A binder for this site on the FlgN protein of Methylophaga has to cover a helical surface on which leucine, methionine and aromatic side chains lie beside charged and hydroxyl-bearing ones. The chemical problem is to bury the nonpolar groups without stranding the polar ones. All structures and effects described here are computed predictions, and none has been checked by experiment.

Target sequence: MDELQQLKQESEQWRADHLRWLADADYWTHHTQRLVAILHKLERSLPEHSAKLDQHVGLIMQHEETINRYECGLDPNCMSSCDSYIDLEKQRAFHDKLRKLHKKMQLHHQQFSEQYKNQMANFYQQAKLLMQEIAEG

The starting design is a 67-residue minibinder with two helices at the interface: MTKKQIKILIKLAERLLKYAEKFAKKVDDKGFDVDSEFFREFIKFLKKFLKFLKKKLKKFEKDDDDD

Modelled complex:
Amino acid sequence: MDELQQLKQESEQWRADHLRWLADADYWTHHTQRLVAILHKLERSLPEHSAKLDQHVGLIMQHEETINRYECGLDPNCMSSCDSYIDLEKQRAFHDKLRKLHKKMQLHHQQFSEQYKNQMANFYQQAKLLMQEIAEG
Amino acid sequence: MTKKQIKILIKLAERLLKYAEKFAKKVDDKGFDVDSEFFREFIKFLKKFLKFLKKKLKKFEKDDDDD
């Protein structure tokens, strides 16, 4: 009678242990998958934004080259080596276009930084939880 | 948490660290000053996280050898 009850209690304990181990495994799987998703998003968004910044810098450099050709066309020392015809109205229009593009790029960069900060905060929270749980185990 | 899951996290975090350091340097060099201190703090934390994961990976490999 006591021995049968001890065997039943031991079996119930084993079932409880198995359920706990399954729940732990499910928790760690879900938590790891969330961290992987966050890291992937952070990894992909940086090169995309960096490429947009590079494209914008390229347009600025192209405009500066156009200004240098205009200055060369006005300099008597450069006249014989400079074939550039300069249309001042086209130069103003191009400069105004670049000014508008620069304002748009500043806004895009600001929005990117805010979104990235939010994803970093999610990463901090999940990474800190992971480090605490692993340290205790 | 399994040895395989730790290896995946290390690989992803190392790639992210490389991109984050390149981007932070580019932003500083070109004068796109949008809170470079923010990225420096992120890079520091990412390095700490990587160091922690690598220590845990070594412990898993040692335990596997013993068992």

The first mutant changes L to P at binder position 46, in the second helix. In its presence, predicted binding appears diminished. The leucine has no steady contact with the target, yet the mutant yields no reliable bound model. Proline lacks a backbone amide hydrogen and probably disrupts the helix that presents the neighbouring interface residues. The leucine stays.

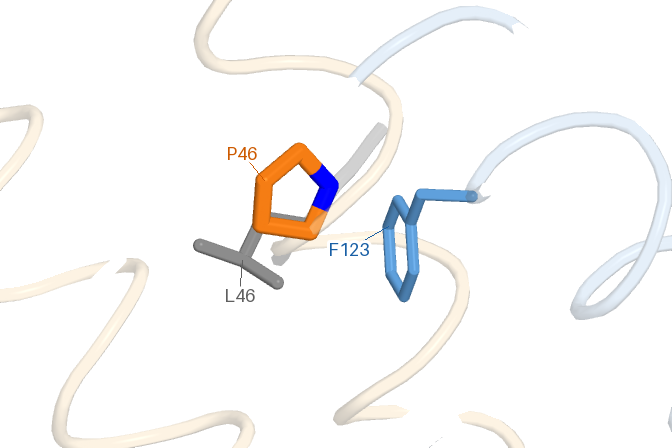
L to P at binder position 46, overlaid on the earlier pose near target F123, with the old side chain gray, the new one orange and target residues blue. Here and below, any dashes link polar atoms that lie close in one sampled model; the discussion ignores those that don't recur across predictions.

According to the calculations, L to V at position 12, in the first helix, appears to be neutral. Leucine rests against target V36, L39 and H40, and the shorter valine keeps L39 and H40. Reaching V36 therefore seems dispensable, but the mutation offers no advantage and is not kept.

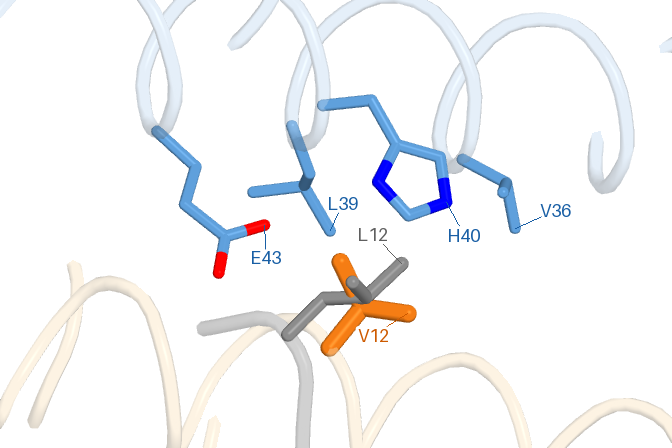
L to V at position 12, with target V36, L39, H40 and E43.

After F to N at position 38, in the second helix, the binder is expected to match the best design so far in affinity. Phenylalanine only grazes target M120, whereas asparagine lies against M120, A121 and Y124, and binder E41 also meets Y124. The added contacts may be offset by the cost of partly burying an amide. The starting design remains in place.

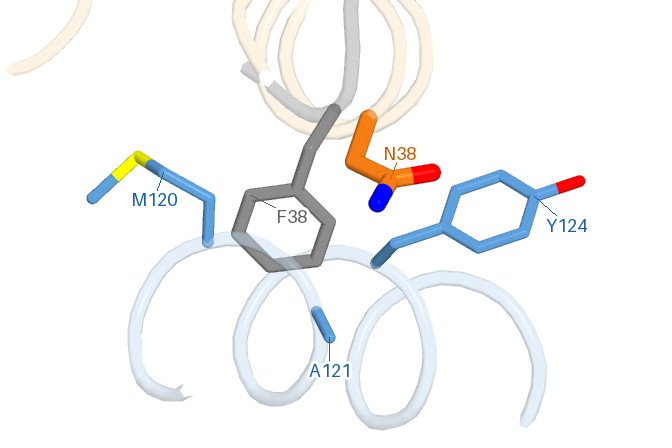
F to N at position 38, with the old binder overlaid on the new pose beside target M120, A121 and Y124.

The predicted effect on affinity of Y in place of R at position 15 is detrimental. This first-helix arginine lies along target E43 and forms a salt bridge with it; with tyrosine, the complex cannot be modelled with confidence. A neutral ring cannot supply the charge pairing, which plausibly accounts for the loss. Arginine is retained.

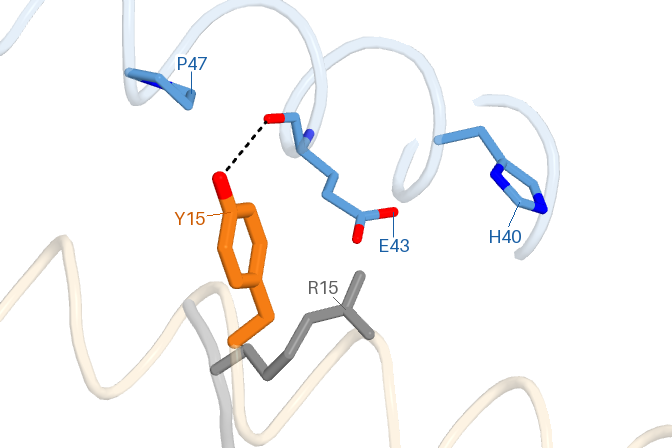
R to Y at position 15, with target H40, E43 and P47.

The next mutant combines A to S at position 20 with D to E at position 35. In the presence of both, modelled binding appears enhanced. Residue 20, in the first helix, only brushes target L46 as either alanine or serine. In the second helix, D35 lies against target K117, while the longer E35 lightly touches Y116 and Y124 instead. These faint contacts do not explain the gain, and neither mutation can be credited alone. Both are carried forward.

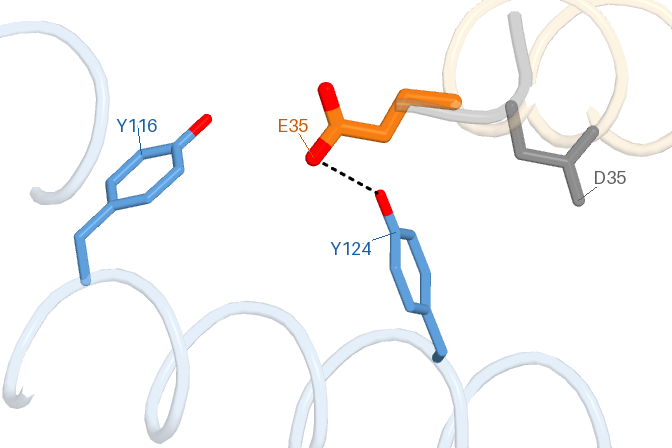
D to E at position 35, with the old binder overlaid on the new pose beside target Y116 and Y124.

In the model, Q to L at position 5 appears to be neutral for binding. Both side chains meet target T32 near the start of the binder's first helix. Leucine finds no further partner, which suggests that extra hydrophobicity has little to act on at this edge. Glutamine stays.

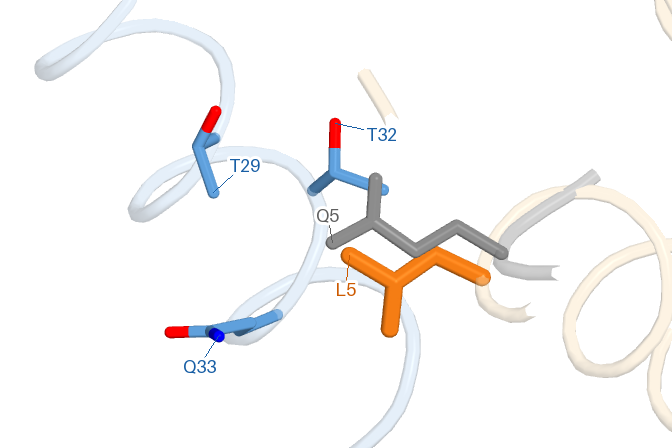
Q to L at position 5, with target T29, T32 and Q33.

After L to I at position 12 together with F to Y at position 45, the binder is predicted to lose affinity relative to the best design so far. Isoleucine keeps target L39 and H40 but loses V36. In the second helix, F45 by now sits against target L130, M131 and I134, of which tyrosine retains only M131. Since valine at 12 gives up V36 without penalty, suspicion falls on placing a hydroxyl at this nonpolar patch, although the pair does not isolate that effect. Neither mutation is kept.

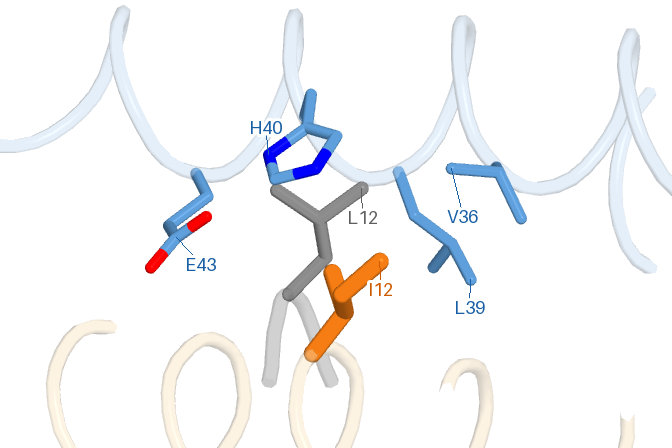
L to I at position 12, with target V36, L39, H40 and E43.

For L to W at position 16, the expected effect on affinity is strongly detrimental. The leucine, midway along the first helix, fits against target L42 and E43, and no dependable pose emerges with tryptophan. The indole is probably too bulky for the space between the two proteins. Leucine is retained.

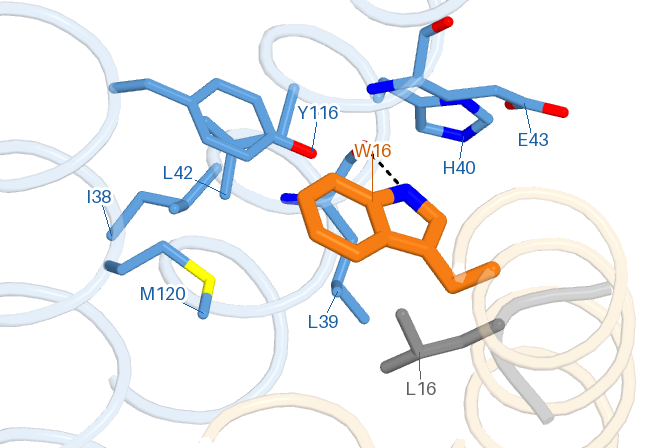
L to W at position 16, with target I38, L39, H40, L42, E43, Y116 and M120.

In the presence of R instead of L at position 12, computed binding appears unaffected. Arginine loses target V36 but still lies against L39 and H40, adding a hydrogen bond to H40 and a salt bridge to E43. Binder E35 also gains a hydrogen bond to target S113. The new polar interactions may only repay the cost of desolvating the charge. Position 12 appears fairly permissive, and the leucine stays.

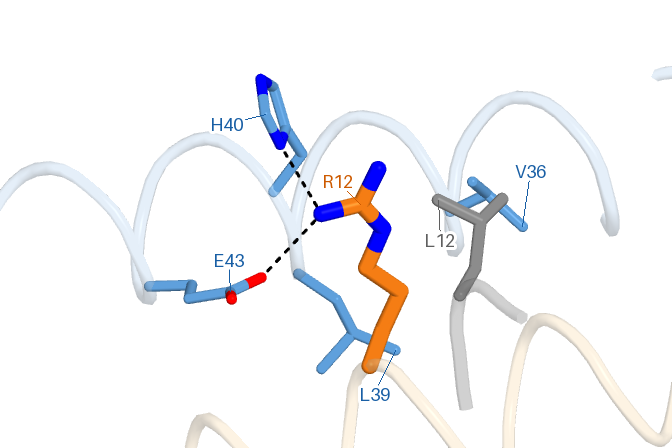
L to R at position 12, with target V36, L39, H40 and E43.

By the calculations, K to L at position 30 appears to boost binding. At the end of the first helix, lysine scarcely reaches target L53, whereas leucine packs against it. Binder E35 also acquires a hydrogen bond to target Y116. Replacing a flexible, charged side chain with a nonpolar one plausibly extends the buried surface along the target helix. This mutant becomes the best design so far.

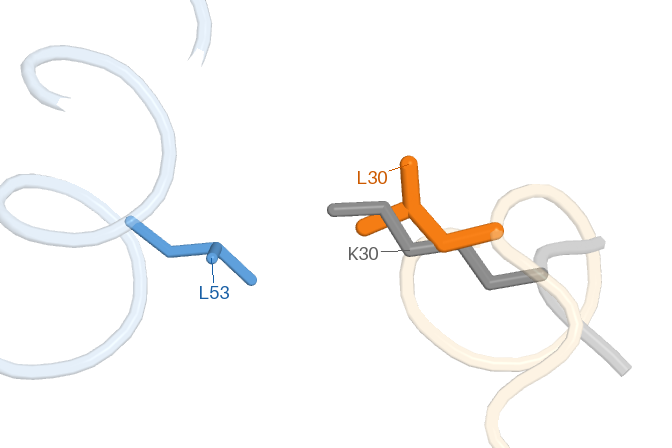
K to L at position 30, with target L53.

After F to H at position 23, in the first helix, the binder is predicted to gain affinity over the best design so far. Phenylalanine contacts target L46, S50, L53 and M120. Histidine keeps L46 and S50, trades the others for Y116, and hydrogen-bonds to both S50 and Y116. Its ring nitrogens can satisfy hydroxyls that a phenyl ring cannot, a likely source of the gain. Elsewhere, binder L16 reaches target F123 as binder F38 and F42 leave it, L12 meets target E43, and E35 hydrogen-bonds to target Y124. The histidine is carried forward.

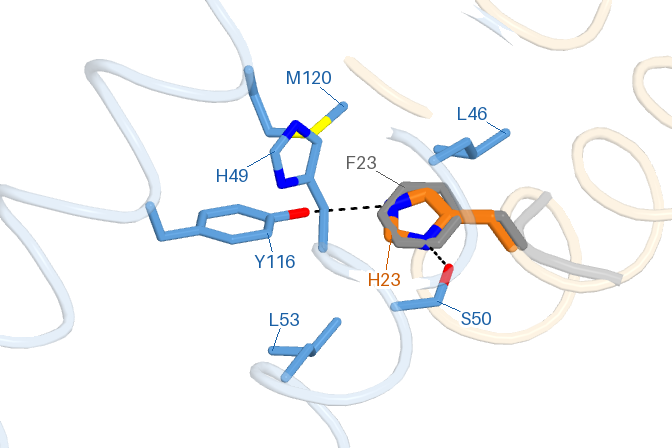
F to H at position 23, with target L46, H49, S50, L53, Y116 and M120.

The modelled effect on affinity of H to L at position 23 is severely detrimental. Leucine cannot reproduce the hydrogen bonds to target S50 and Y116, and the mutant has no credible bound pose. Phenylalanine also lacks those bonds yet does adopt a pose, so a flat ring may matter as well as polarity. Histidine stays.

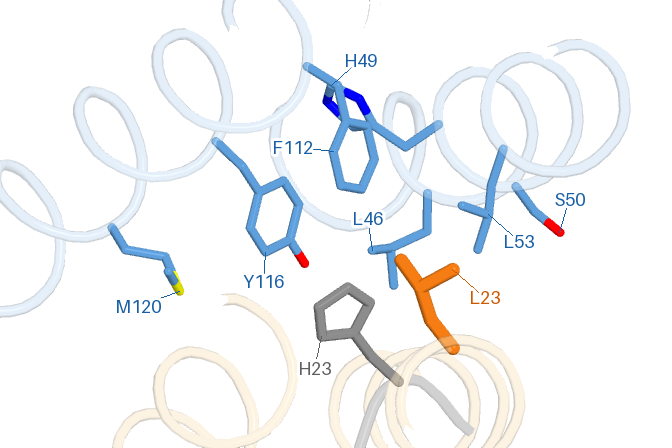
H to L at position 23, with target L46, H49, S50, L53, F112, Y116 and M120.

In the presence of I instead of L at position 16, predicted binding appears greatly diminished. Leucine contacts target L42, E43 and F123; isoleucine keeps E43 and meets L39, and the binder shifts. Binder L12 and Y19 lose target E43, and H23 loses target L46. New contacts, from binder M1, L30 and F38 to target L130, V57 and K117 respectively, do not compensate. Taken with the tryptophan result, this suggests a site sensitive to both size and branching. The mutation is discarded.

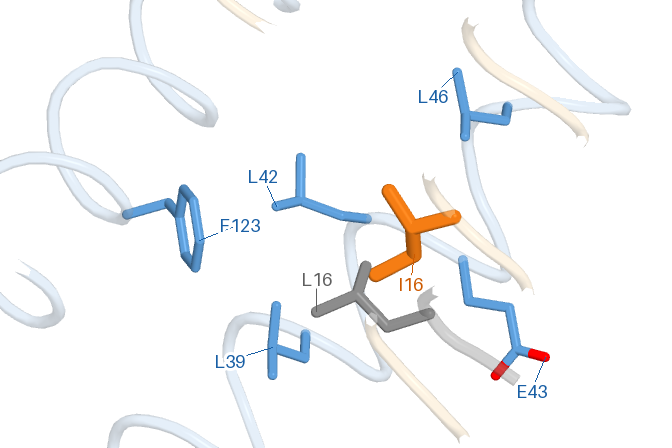
L to I at position 16, with target L39, L42, E43, L46 and F123.

In the calculations, F to V at position 39 appears to compromise binding severely. From the second helix, the phenylalanine spans target L46, M120, F123 and Y124, while valine merely grazes M120. The pose shifts: binder F38 and F42 move onto target M120 and F123, and L30 reaches V57, but Y19 loses target L46, L12 loses E43, and E35 loses its hydrogen bond to Y124. Valine is probably too small to fill this hydrophobic centre, and phenylalanine is retained.

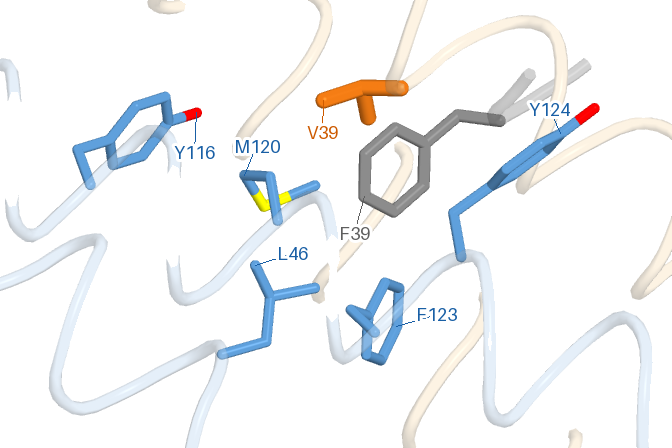
F to V at position 39, with target L46, Y116, M120, F123 and Y124.

After R to E at position 15 together with H to Y at position 23, the binder is expected to fall far below the best design so far in affinity. Glutamate replaces the salt bridge to target E43 with a nearby like charge. Tyrosine keeps the hydrogen bond to target Y116 and adds packing on H49 and M120, but loses the hydrogen bond to S50. Binder L16 and K26 also lose target F123 and D54, and L12 moves from E43 to V36. Charge repulsion and the larger ring could each contribute, and their shares cannot be separated. Neither is kept.

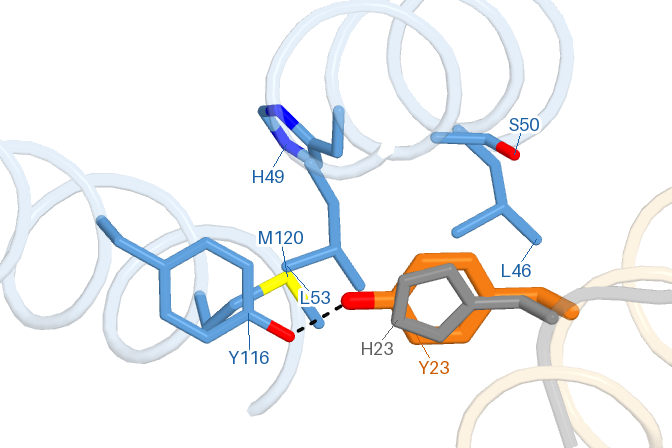
H to Y at position 23, with target L46, H49, S50, L53, Y116 and M120.

For F to Y at position 49, in the second helix, the predicted effect on affinity is beneficial. Either ring rests on target I134, and binder F45 loses its contact with target L130, so the contacts leave the gain unexplained. A hydroxyl may simply be easy to solvate at this edge of the interface. The tyrosine is carried forward.

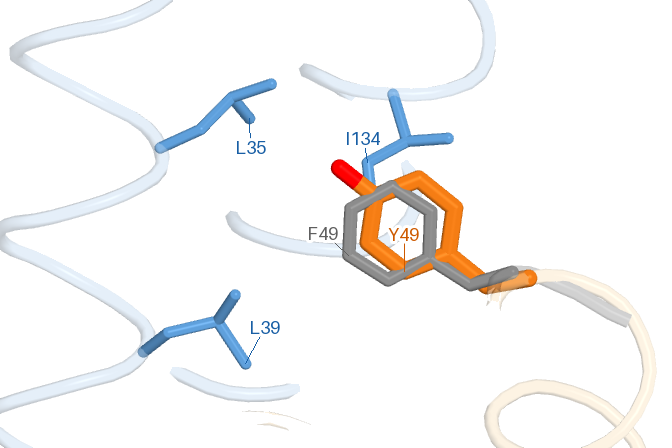
F to Y at position 49, with target L35, L39 and I134.

In the presence of Q instead of K at position 3, modelled binding appears unaffected. Neither side chain makes a lasting contact with the target from the start of the first helix, so the charge here probably matters little. Lysine stays.

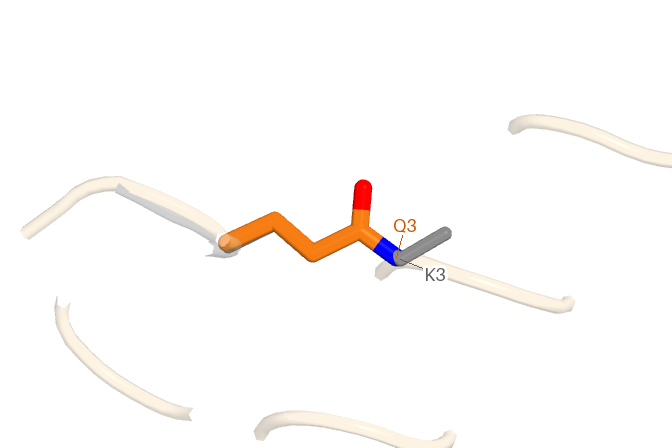
K to Q at position 3, with no target residue close enough to be drawn.

The best design overall carries A to S at position 20, F to H at 23, K to L at 30, D to E at 35 and F to Y at 49. It is predicted to bind far better than the starting design, with a confidently modelled interface.

Final sequence: MTKKQIKILIKLAERLLKYSEKHAKKVDDLGFDVESEFFREFIKFLKKYLKFLKKKLKKFEKDDDDD

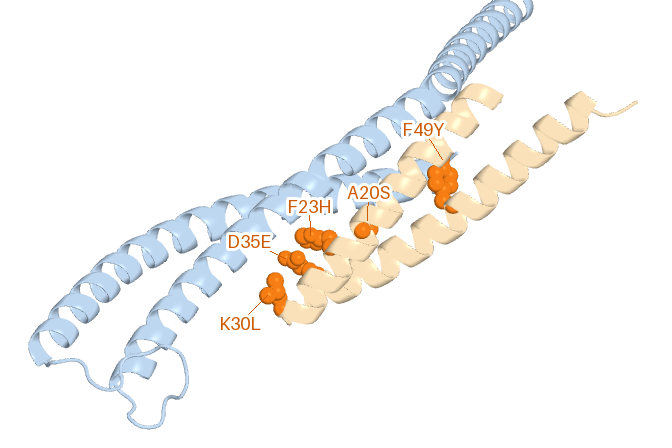
The final complex, with the target pale blue, the binder pale orange and side chains that differ from the start shown as orange spheres.

The predictions favor a closely fitted hydrophobic core with polar partners at specific points. On the binder's first helix, they favor leucine at 16 against target L42 and F123, a positive charge at 15 opposite E43, a small hydrogen-bonding ring at 23 between S50 and Y116, and a nonpolar residue at 30 over L53 and V57. Binder Y19 covers target L46 and P47, and K26 pairs with D54, although neither is varied here. On the second helix, they favor a large aromatic at 39 among target L46, M120, F123 and Y124, and tyrosine at 49 beside I134. Binder F38, F42 and F45 line the stretch from target Y124 to I134, while positions 3, 5 and 12 appear more tolerant. The predictions disfavor proline within the second helix, a bulky or β-branched residue at 16, a small one at 39, leucine at 23 and loss of the positive charge at 15.